The target is the catalytic domain of a lytic transglycosylase from Burkholderiaceae.

Target sequence: MHACAVGLAIACAASAATPAQANCFDDAAAYQHVNPLILRAIAWQESRNQPGATHANANGSTDYGVMQINSIHLRTLSRYGITRDELMTPCKNIYIAAWQLRRQIVRYGNTWAAVGAYHSATPALRDRYARQIAAILRGWNVLPERRDSGAGIERVSDSRDAQR

Starting nanobody, numbered sequentially along the chain: QVQLQESGGGLVQPGGSLRLSCAASGRTSSTDFMSWFRQAPGKEREFVATAMGGSGSAFYADSVQGRFTVSRDNAKNTVYLQMNSLKPEDTAVYYCAIPRFPYDDEPTEYWGQGTQVTVSS

This is the structural model for those sequences.
């Protein structure tokens, strides 16, 4: 999470999704039945849309790519052909992240808790992350005004702004 | 309980083509990615291809890149493996699988029974 914010943030600050990368959010979201705007907000939160982003964590793991997929998953993922180099490919990174978000939705329902769980299962960290994602969406004017303290329990909207 | 059924295997000459299918049934998620593996006689099972994403996001073993294409029909919960320019080295039993990861509540990897592909003159 910190790689873009720490170094020469100029590259991160100039970031916008490329047209090919933008199409992958919609495609991955449609395939996984998740909200493509949430995926875009996660990409912004995690890397400022930087497909080449890496972040070394204190525990020795590394987060890779636009969605910051943690290296702890590589042993399992590589069995299915999903290696470190594949994670640095923006569209494949986004597809893996959408799949990981879908798995949280299976666990938590279509709720803000699922969105927060993309980042952490620890309730305080989970709910804080969900609020960060919601704030990004509000800043993009694609969510209604903020609802206090409901981030972990409230249903994510299935409105026309959300892809199913 | 998920069940996977492969089909489409057979005998083919070198340079030929085959299309394998794997249909998933039971308690499946249409959003899980599906993979193909193969096992030749006397060898360990090896990865072939993974289908993920709707627009043909796919991952391939180096040995099949450019010759094999994996695709998925979510409505039928079926994955396909189109195998072109087949070589004798592609001779194996082909298996499909649905992966599981350590943080799954039910971490069971599902496998089909396999379908034989034989590439021989």
């Amino acid at each position: 999470m910190h790689a873009c914010a720490v170094g020469l943030a100029i590259a991160c600050a100039a970031s916008a999704a490329t047209p090919a990368q933008a199409n992958c959010f919609d495609d991955a979201a449609a395939y996984q039945h998740v909200n493509p705007l949430i995926l875009r907000a996660i990409a912004w939160q995690e890397s400022r849309n930087q497909p080449g982003a890496t972040h070394a964590n204190a525990n020795g793991s590394t987060d890779y790519g636009v969605m910051q997929i943690n290296s702890i998953h590589l042993r399992t993922l590589s069995r299915y052909g999903i290696t470190r180099d594949e994670l640095m490919t923006p569209c494949k990174n986004i597809y893996i992240a959408a799949w990981q978000l879908r798995r949280q939705i299976v666990r938590y329902g279509n709720t803000w808790a699922a969105v927060g769980a993309y980042h952490s299962a620890t309730p305080a960290l989970r709910d804080r992350y969900a609020r960060q994602i919601a704030a990004i969406l509000r800043g993009w004017n694609v969510l209604p005004e903020r609802r206090d303290s409901g981030a972990g329990i409230e249903r994510v909207s299935d409105s026309r702004d959300a892809q199913r | 309980q998920v069940q996977l059924q492969e089909s489409g295997g057979g005998l083919v000459q070198p340079g030929g083509s085959l299309r394998l299918s794997c249909a998933a049934s039971g308690r499946t998620s249409s959003t899980d990615f599906m993979s193909w593996f193969r096992q030749a006689p006397g060898k360990e099972r090896e990865f072939v291809a993974t289908a993920m994403g709707g627009s043909g996001s796919a991952f391939y073993a180096d040995s099949v890149q450019g010759r094999f294409t994996v695709s998925r029909d979510n409505a039928k919960n079926t994955v396909y493996l189109q195998m072109n320019s087949l070589k004798p080295e592609d001779t194996a039993v082909y298996y499909c699988a649905i992966p599981r990861f350590p943080y799954d509540d039910e971490p069971t990897e599902y496998w089909g029974q396999g379908t034989q592909v034989t590439v021989s003159s």

All structures and binding effects here come from computation rather than measurement.

## Round 1: P99I

P99I sharply reduces predicted binding relative to the starting design, our baseline. The binder's Pro99, in CDR3, rests against the target's Tyr80, but with isoleucine there the complex has no reliable pose. A larger, branched side chain may not fit beside that ring.

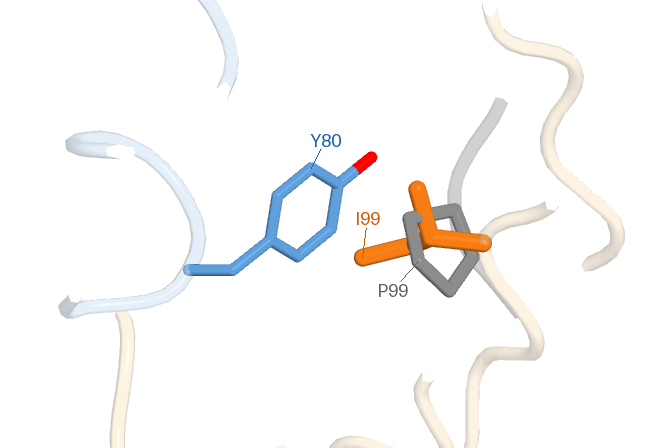
P99I overlaid on the earlier pose beside target Tyr80, with the old side chain gray, the new one orange and the target blue. The close-ups each come from a single predicted structure, whose polar contacts are dashed; the text follows the consensus of the predictions, so the two can differ.

## Round 2: T50I + D104N

T50I + D104N underperforms badly in silico. Thr50 in CDR2 hydrogen-bonds to the backbone of target Tyr80, while Asp104 in CDR3 has no consistent partner. The variant cannot be placed with confidence. Losing the threonine hydroxyl is a plausible cause, though the two substitutions are not tested separately.

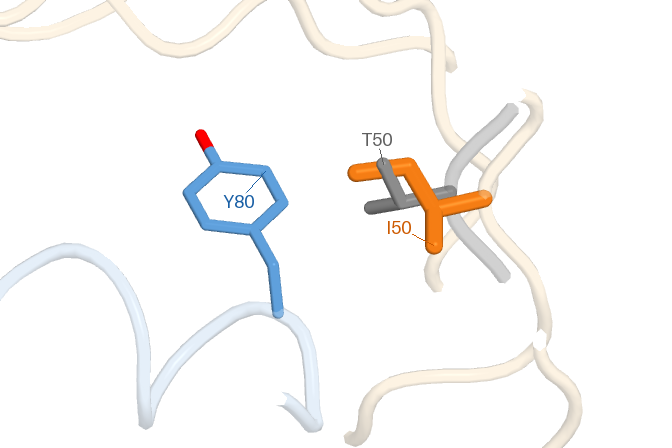
T50I beside target Tyr80.

## Round 3: F33I + Y103I

With F33I + Y103I, predicted binding is essentially unchanged. In CDR1, Phe33 touches the target's Tyr80, Ile82 and Trp99, whereas isoleucine keeps only Trp99. In CDR3, Tyr103 lies against target His73, which its replacement merely grazes. The binder's Thr31 also loses a hydrogen bond, but its Phe101 picks up target Tyr80, perhaps compensating. The baseline stays.

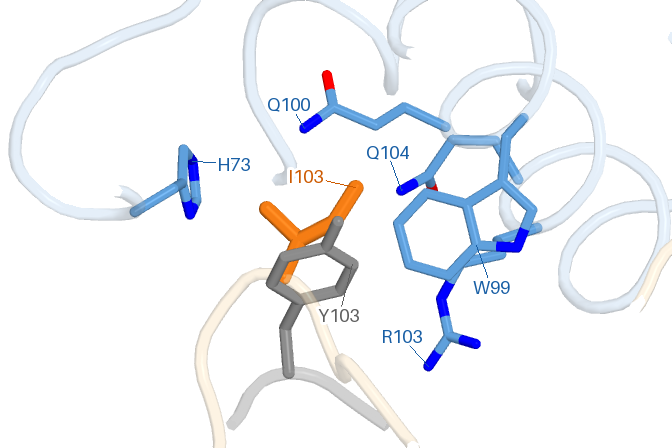
Y103I among target His73, Trp99, Gln100, Arg103 and Gln104.

## Round 4: S30T + P102G

S30T + P102G improves predicted binding and becomes the baseline. Ser30 in CDR1 only brushes the target, while Thr30 makes a backbone hydrogen bond to target Tyr31. In CDR3, Gly102 trades proline's contact with target Thr76 for a backbone hydrogen bond to Arg103. The binder's Asp105 gains hydrogen bonds to target His73 and Thr76, and its Ser55 gains one to Tyr95.

Glycine's flexibility may let CDR3 settle more closely, but neither substitution can take the credit alone.

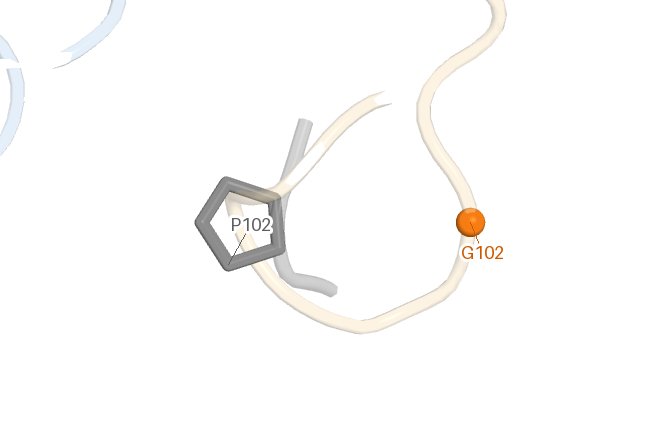
P102G, with the old binder overlaid on the new pose.

## Round 5: G54D + F59E

Predicted binding is greatly reduced by G54D + F59E, both in CDR2. Gly54 sits loosely by the target's Tyr31 and Tyr95, and Phe59 covers its Gly81, Ile82, Glu86, Lys92 and Ile96. No dependable pose emerges for the variant. Either new acid could be responsible, though Glu59 would put a charge against two isoleucines and near another glutamate.

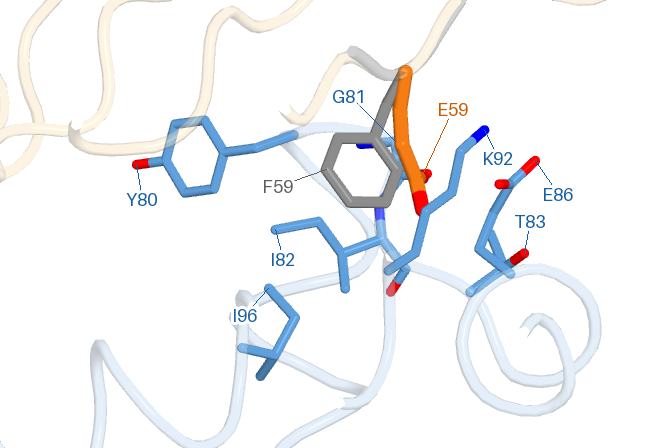
F59E overlaid on the earlier pose, near target Gly81, Ile82, Glu86, Lys92 and Ile96.

## Round 6: P107T

P107T performs on a par with the baseline in silico and is not kept. Pro107 in CDR3 leans on target Thr76, while threonine makes only glancing contact with Thr76 and Tyr80. Gains and losses elsewhere appear to balance, suggesting that the proline's contact is dispensable.

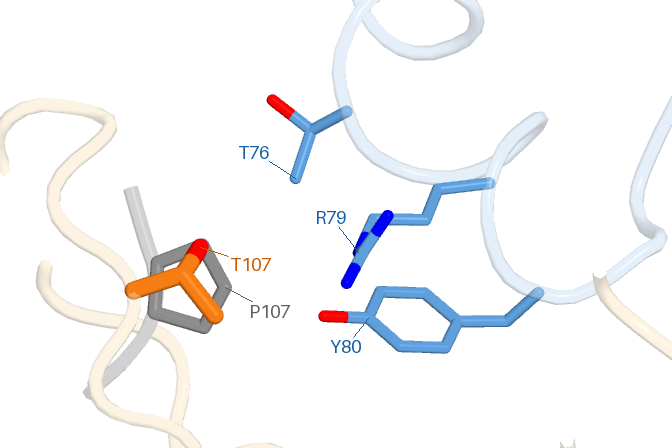
P107T beside target Thr76, Arg79 and Tyr80.

## Round 7: F59H

F59H causes a large drop in predicted binding. Histidine adds a hydrogen bond to the backbone of target Gly81, but gives up phenylalanine's contacts with Ile82 and Ile96. Other binder residues reach those isoleucines instead, while Thr30 loses its bond to target Tyr31. A polar ring seems a poor match for this partly greasy patch.

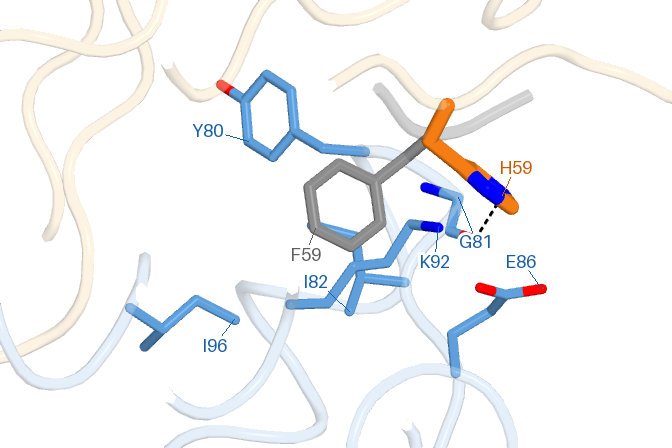
F59H near target Gly81, Ile82, Glu86, Lys92 and Ile96.

## Round 8: S35M

S35M falls far below the baseline in silico. Ser35 in CDR1 only just reaches target Tyr80, and methionine leaves the binder without a credible pose. The light contact probably does not mean there is room for a long side chain.

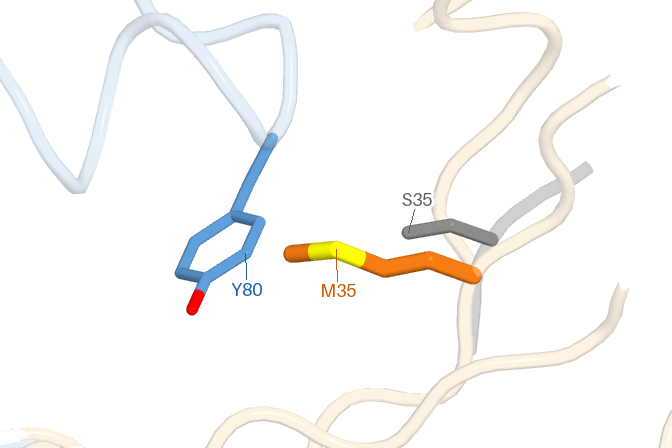
S35M beside target Tyr80.

## Round 9: F101L

Predicted binding is reduced with F101L. Phe101 in CDR3 spans the target's Thr76, Leu77, Trp99 and Arg103. Leucine packs against Trp99 alone, although its backbone hydrogen-bonds to Arg103. The binder's Asp105 also loses its salt bridge to Arg103 and its bond to Thr76. The broad aromatic ring likely fills this site better and steadies the loop.

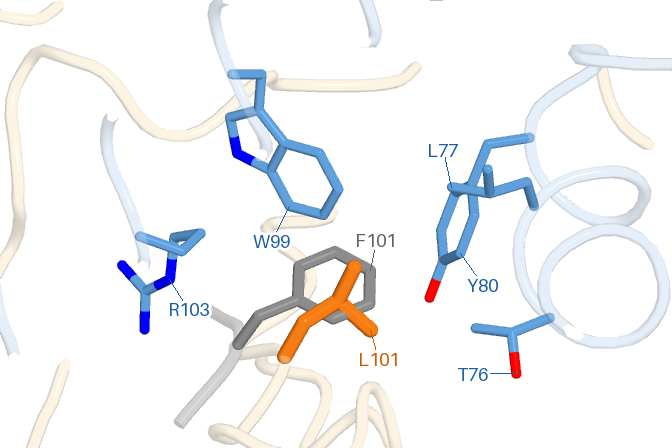
F101L among target Thr76, Leu77, Tyr80, Trp99 and Arg103.

## Round 10: G56E

G56E outperforms the baseline in silico and is carried forward. Like the glycine it replaces in CDR2, Glu56 skims the target's Lys92 and Tyr95, and it now grazes Cys91 too. The binder's Ser55 loses its hydrogen bond to Tyr95, and no salt bridge appears. These contacts do not explain the gain.

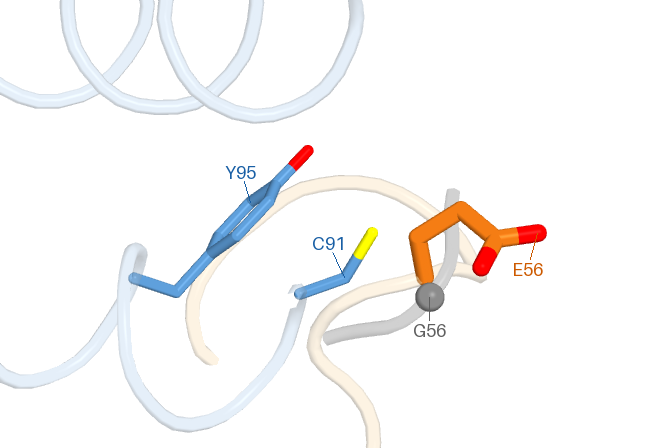
G56E near target Cys91 and Tyr95.

## Round 11: F59W

With F59W, predicted binding is strongly reduced. Tryptophan hydrogen-bonds to the backbone of target Tyr80 and keeps Gly81, Ile82 and Lys92, but loses phenylalanine's contacts with Glu86 and Ile96. Backbone hydrogen bonds from the binder's Ala58 to target Lys92, and from Gly102 to target Arg103, also disappear. The bulkier ring may nudge the whole binder out of position.

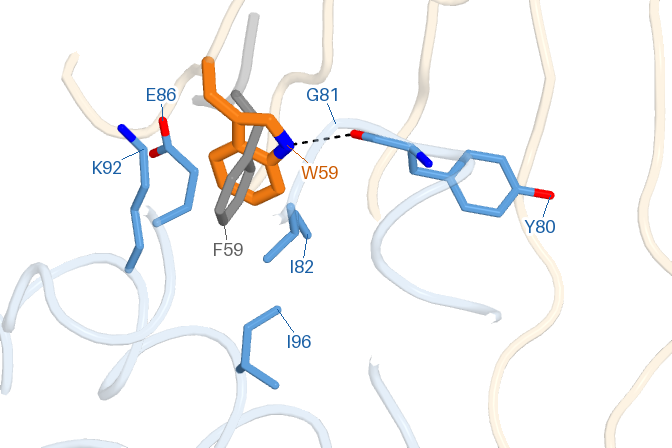
F59W near target Tyr80, Gly81, Ile82, Glu86, Lys92 and Ile96.

## Round 12: F33Y + S57L

F33Y + S57L underperforms by a wide margin in silico. Phe33 sits against the target's Leu77, Tyr80 and Trp99. Tyrosine keeps Trp99 but shifts toward Tyr31 and Gln32, hydrogen-bonding to Gln32 and the Tyr95 backbone. In CDR2, Leu57 touches target Tyr95 as serine did, while Met52 loses target Trp99 and Phe59 loses Ile96. The new hydroxyl may pull the ring from its hydrophobic seat, though leucine could share the blame.

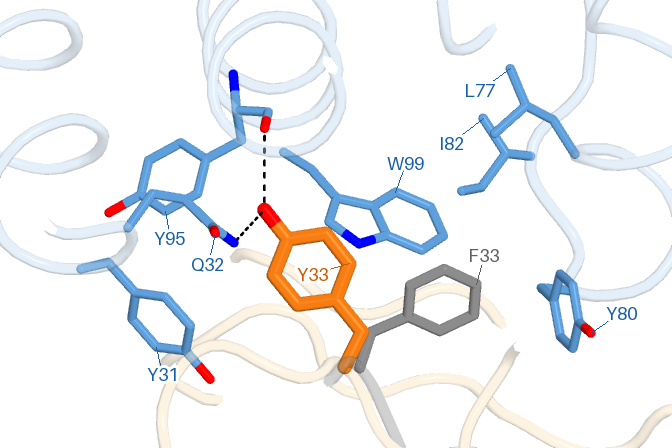
F33Y among target Tyr31, Gln32, Leu77, Tyr80, Tyr95 and Trp99.

## Round 13: G54P + P99A

Predicted binding is improved by G54P + P99A, which becomes the baseline. Pro54 nestles against the target's Tyr31 and Tyr95, which glycine hardly reached, and Ala99 preserves proline's contact with target Tyr80. The binder's Thr30 gains packing against Tyr31 and hydrogen bonds to target Gln32.

Proline often stacks well on aromatic rings and may stiffen CDR2, while compact alanine may fit where isoleucine did not. Their separate contributions are unknown.

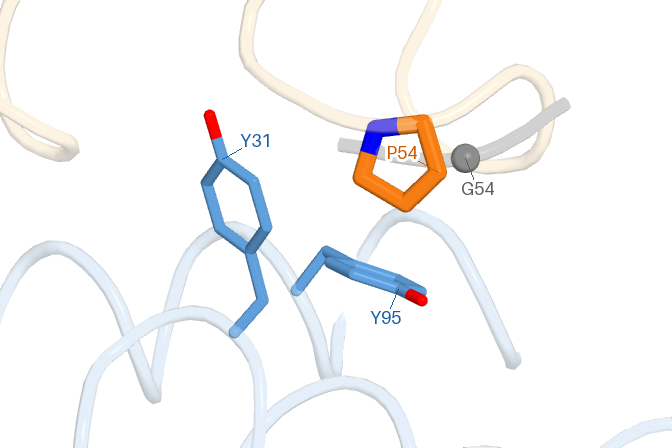
G54P beside target Tyr31 and Tyr95.

## Round 14: Y103L

Y103L leaves predicted binding about level and is not adopted. The binder's Tyr103 now lies against target Arg107, and leucine does the same. The salt bridge to target Arg79 passes from binder Glu109 to Glu106. Together with round 3, this suggests that the position does not need an aromatic ring.

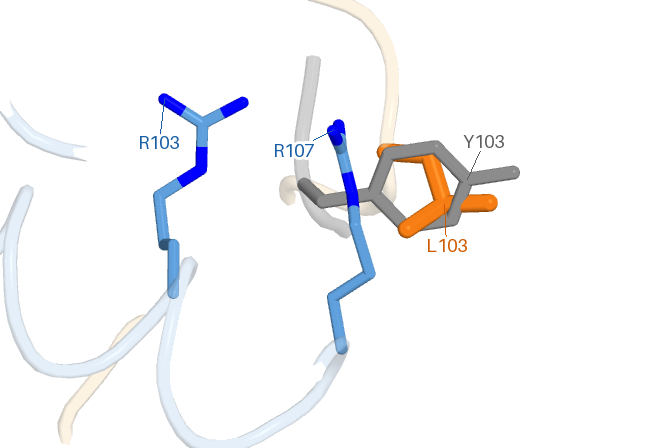
Y103L beside target Arg103 and Arg107.

## Round 15: F59V

F59V roughly matches the baseline in silico, so phenylalanine stays. Valine keeps the same target partners that Phe59 has in this baseline: Gly81, Ile82, Glu86 and Lys92. The binder's Ala58 loses its bond to Lys92, while Met52 swaps target Trp99 for Ile82. Set beside the other variants at position 59, this suggests that nonpolar character and limited bulk matter more than aromaticity.

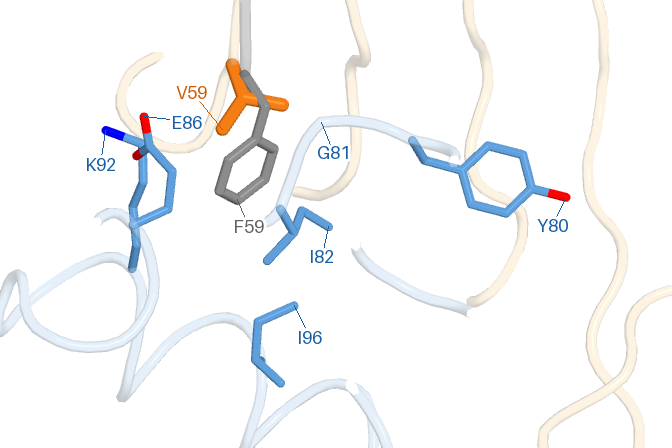
F59V near target Gly81, Ile82, Glu86 and Lys92.

## What the target wants

The best design comes from round 13 and carries S30T + G54P + G56E + P99A + P102G. Its modelled interface is confident, and its predicted binding is greatly improved over the start.

Final sequence: QVQLQESGGGLVQPGGSLRLSCAASGRTSTTDFMSWFRQAPGKEREFVATAMGPSESAFYADSVQGRFTVSRDNAKNTVYLQMNSLKPEDTAVYYCAIARFGYDDEPTEYWGQGTQVTVSS

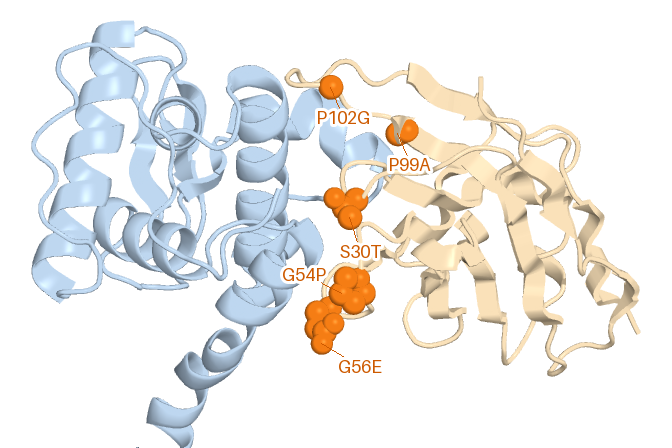
The final complex, with the target pale blue, the binder pale orange and the substituted side chains as orange spheres.

The predictions favor hydrophobic coverage of the target's Tyr80 and Trp99, supplied by the binder's Phe33, Met52 and Phe101, with framework Phe37 and Phe47 also flanking Tyr80. Position 101 prefers phenylalanine to leucine, and position 59 accepts phenylalanine or valine against target Gly81 and Ile82. Close to Tyr80, compact residues are favored at binder positions 35 and 99, along with the hydrogen-bonding Thr50.

At the target's Tyr31 and Tyr95, the favored design uses Thr30 and Pro54. In CDR3, Gly102 offers a backbone hydrogen bond to target Arg103, while Asp105 and Glu109 form salt bridges with Arg103 and Arg79. Binder Glu56 is favored too, despite ending up near the like charge of target Asp27. Binder positions 103 and 107 appear forgiving.

The predictions argue against extra bulk at 35 or 99, polar or oversized residues at 59, and trading hydrophobic packing for a new hydrogen bond.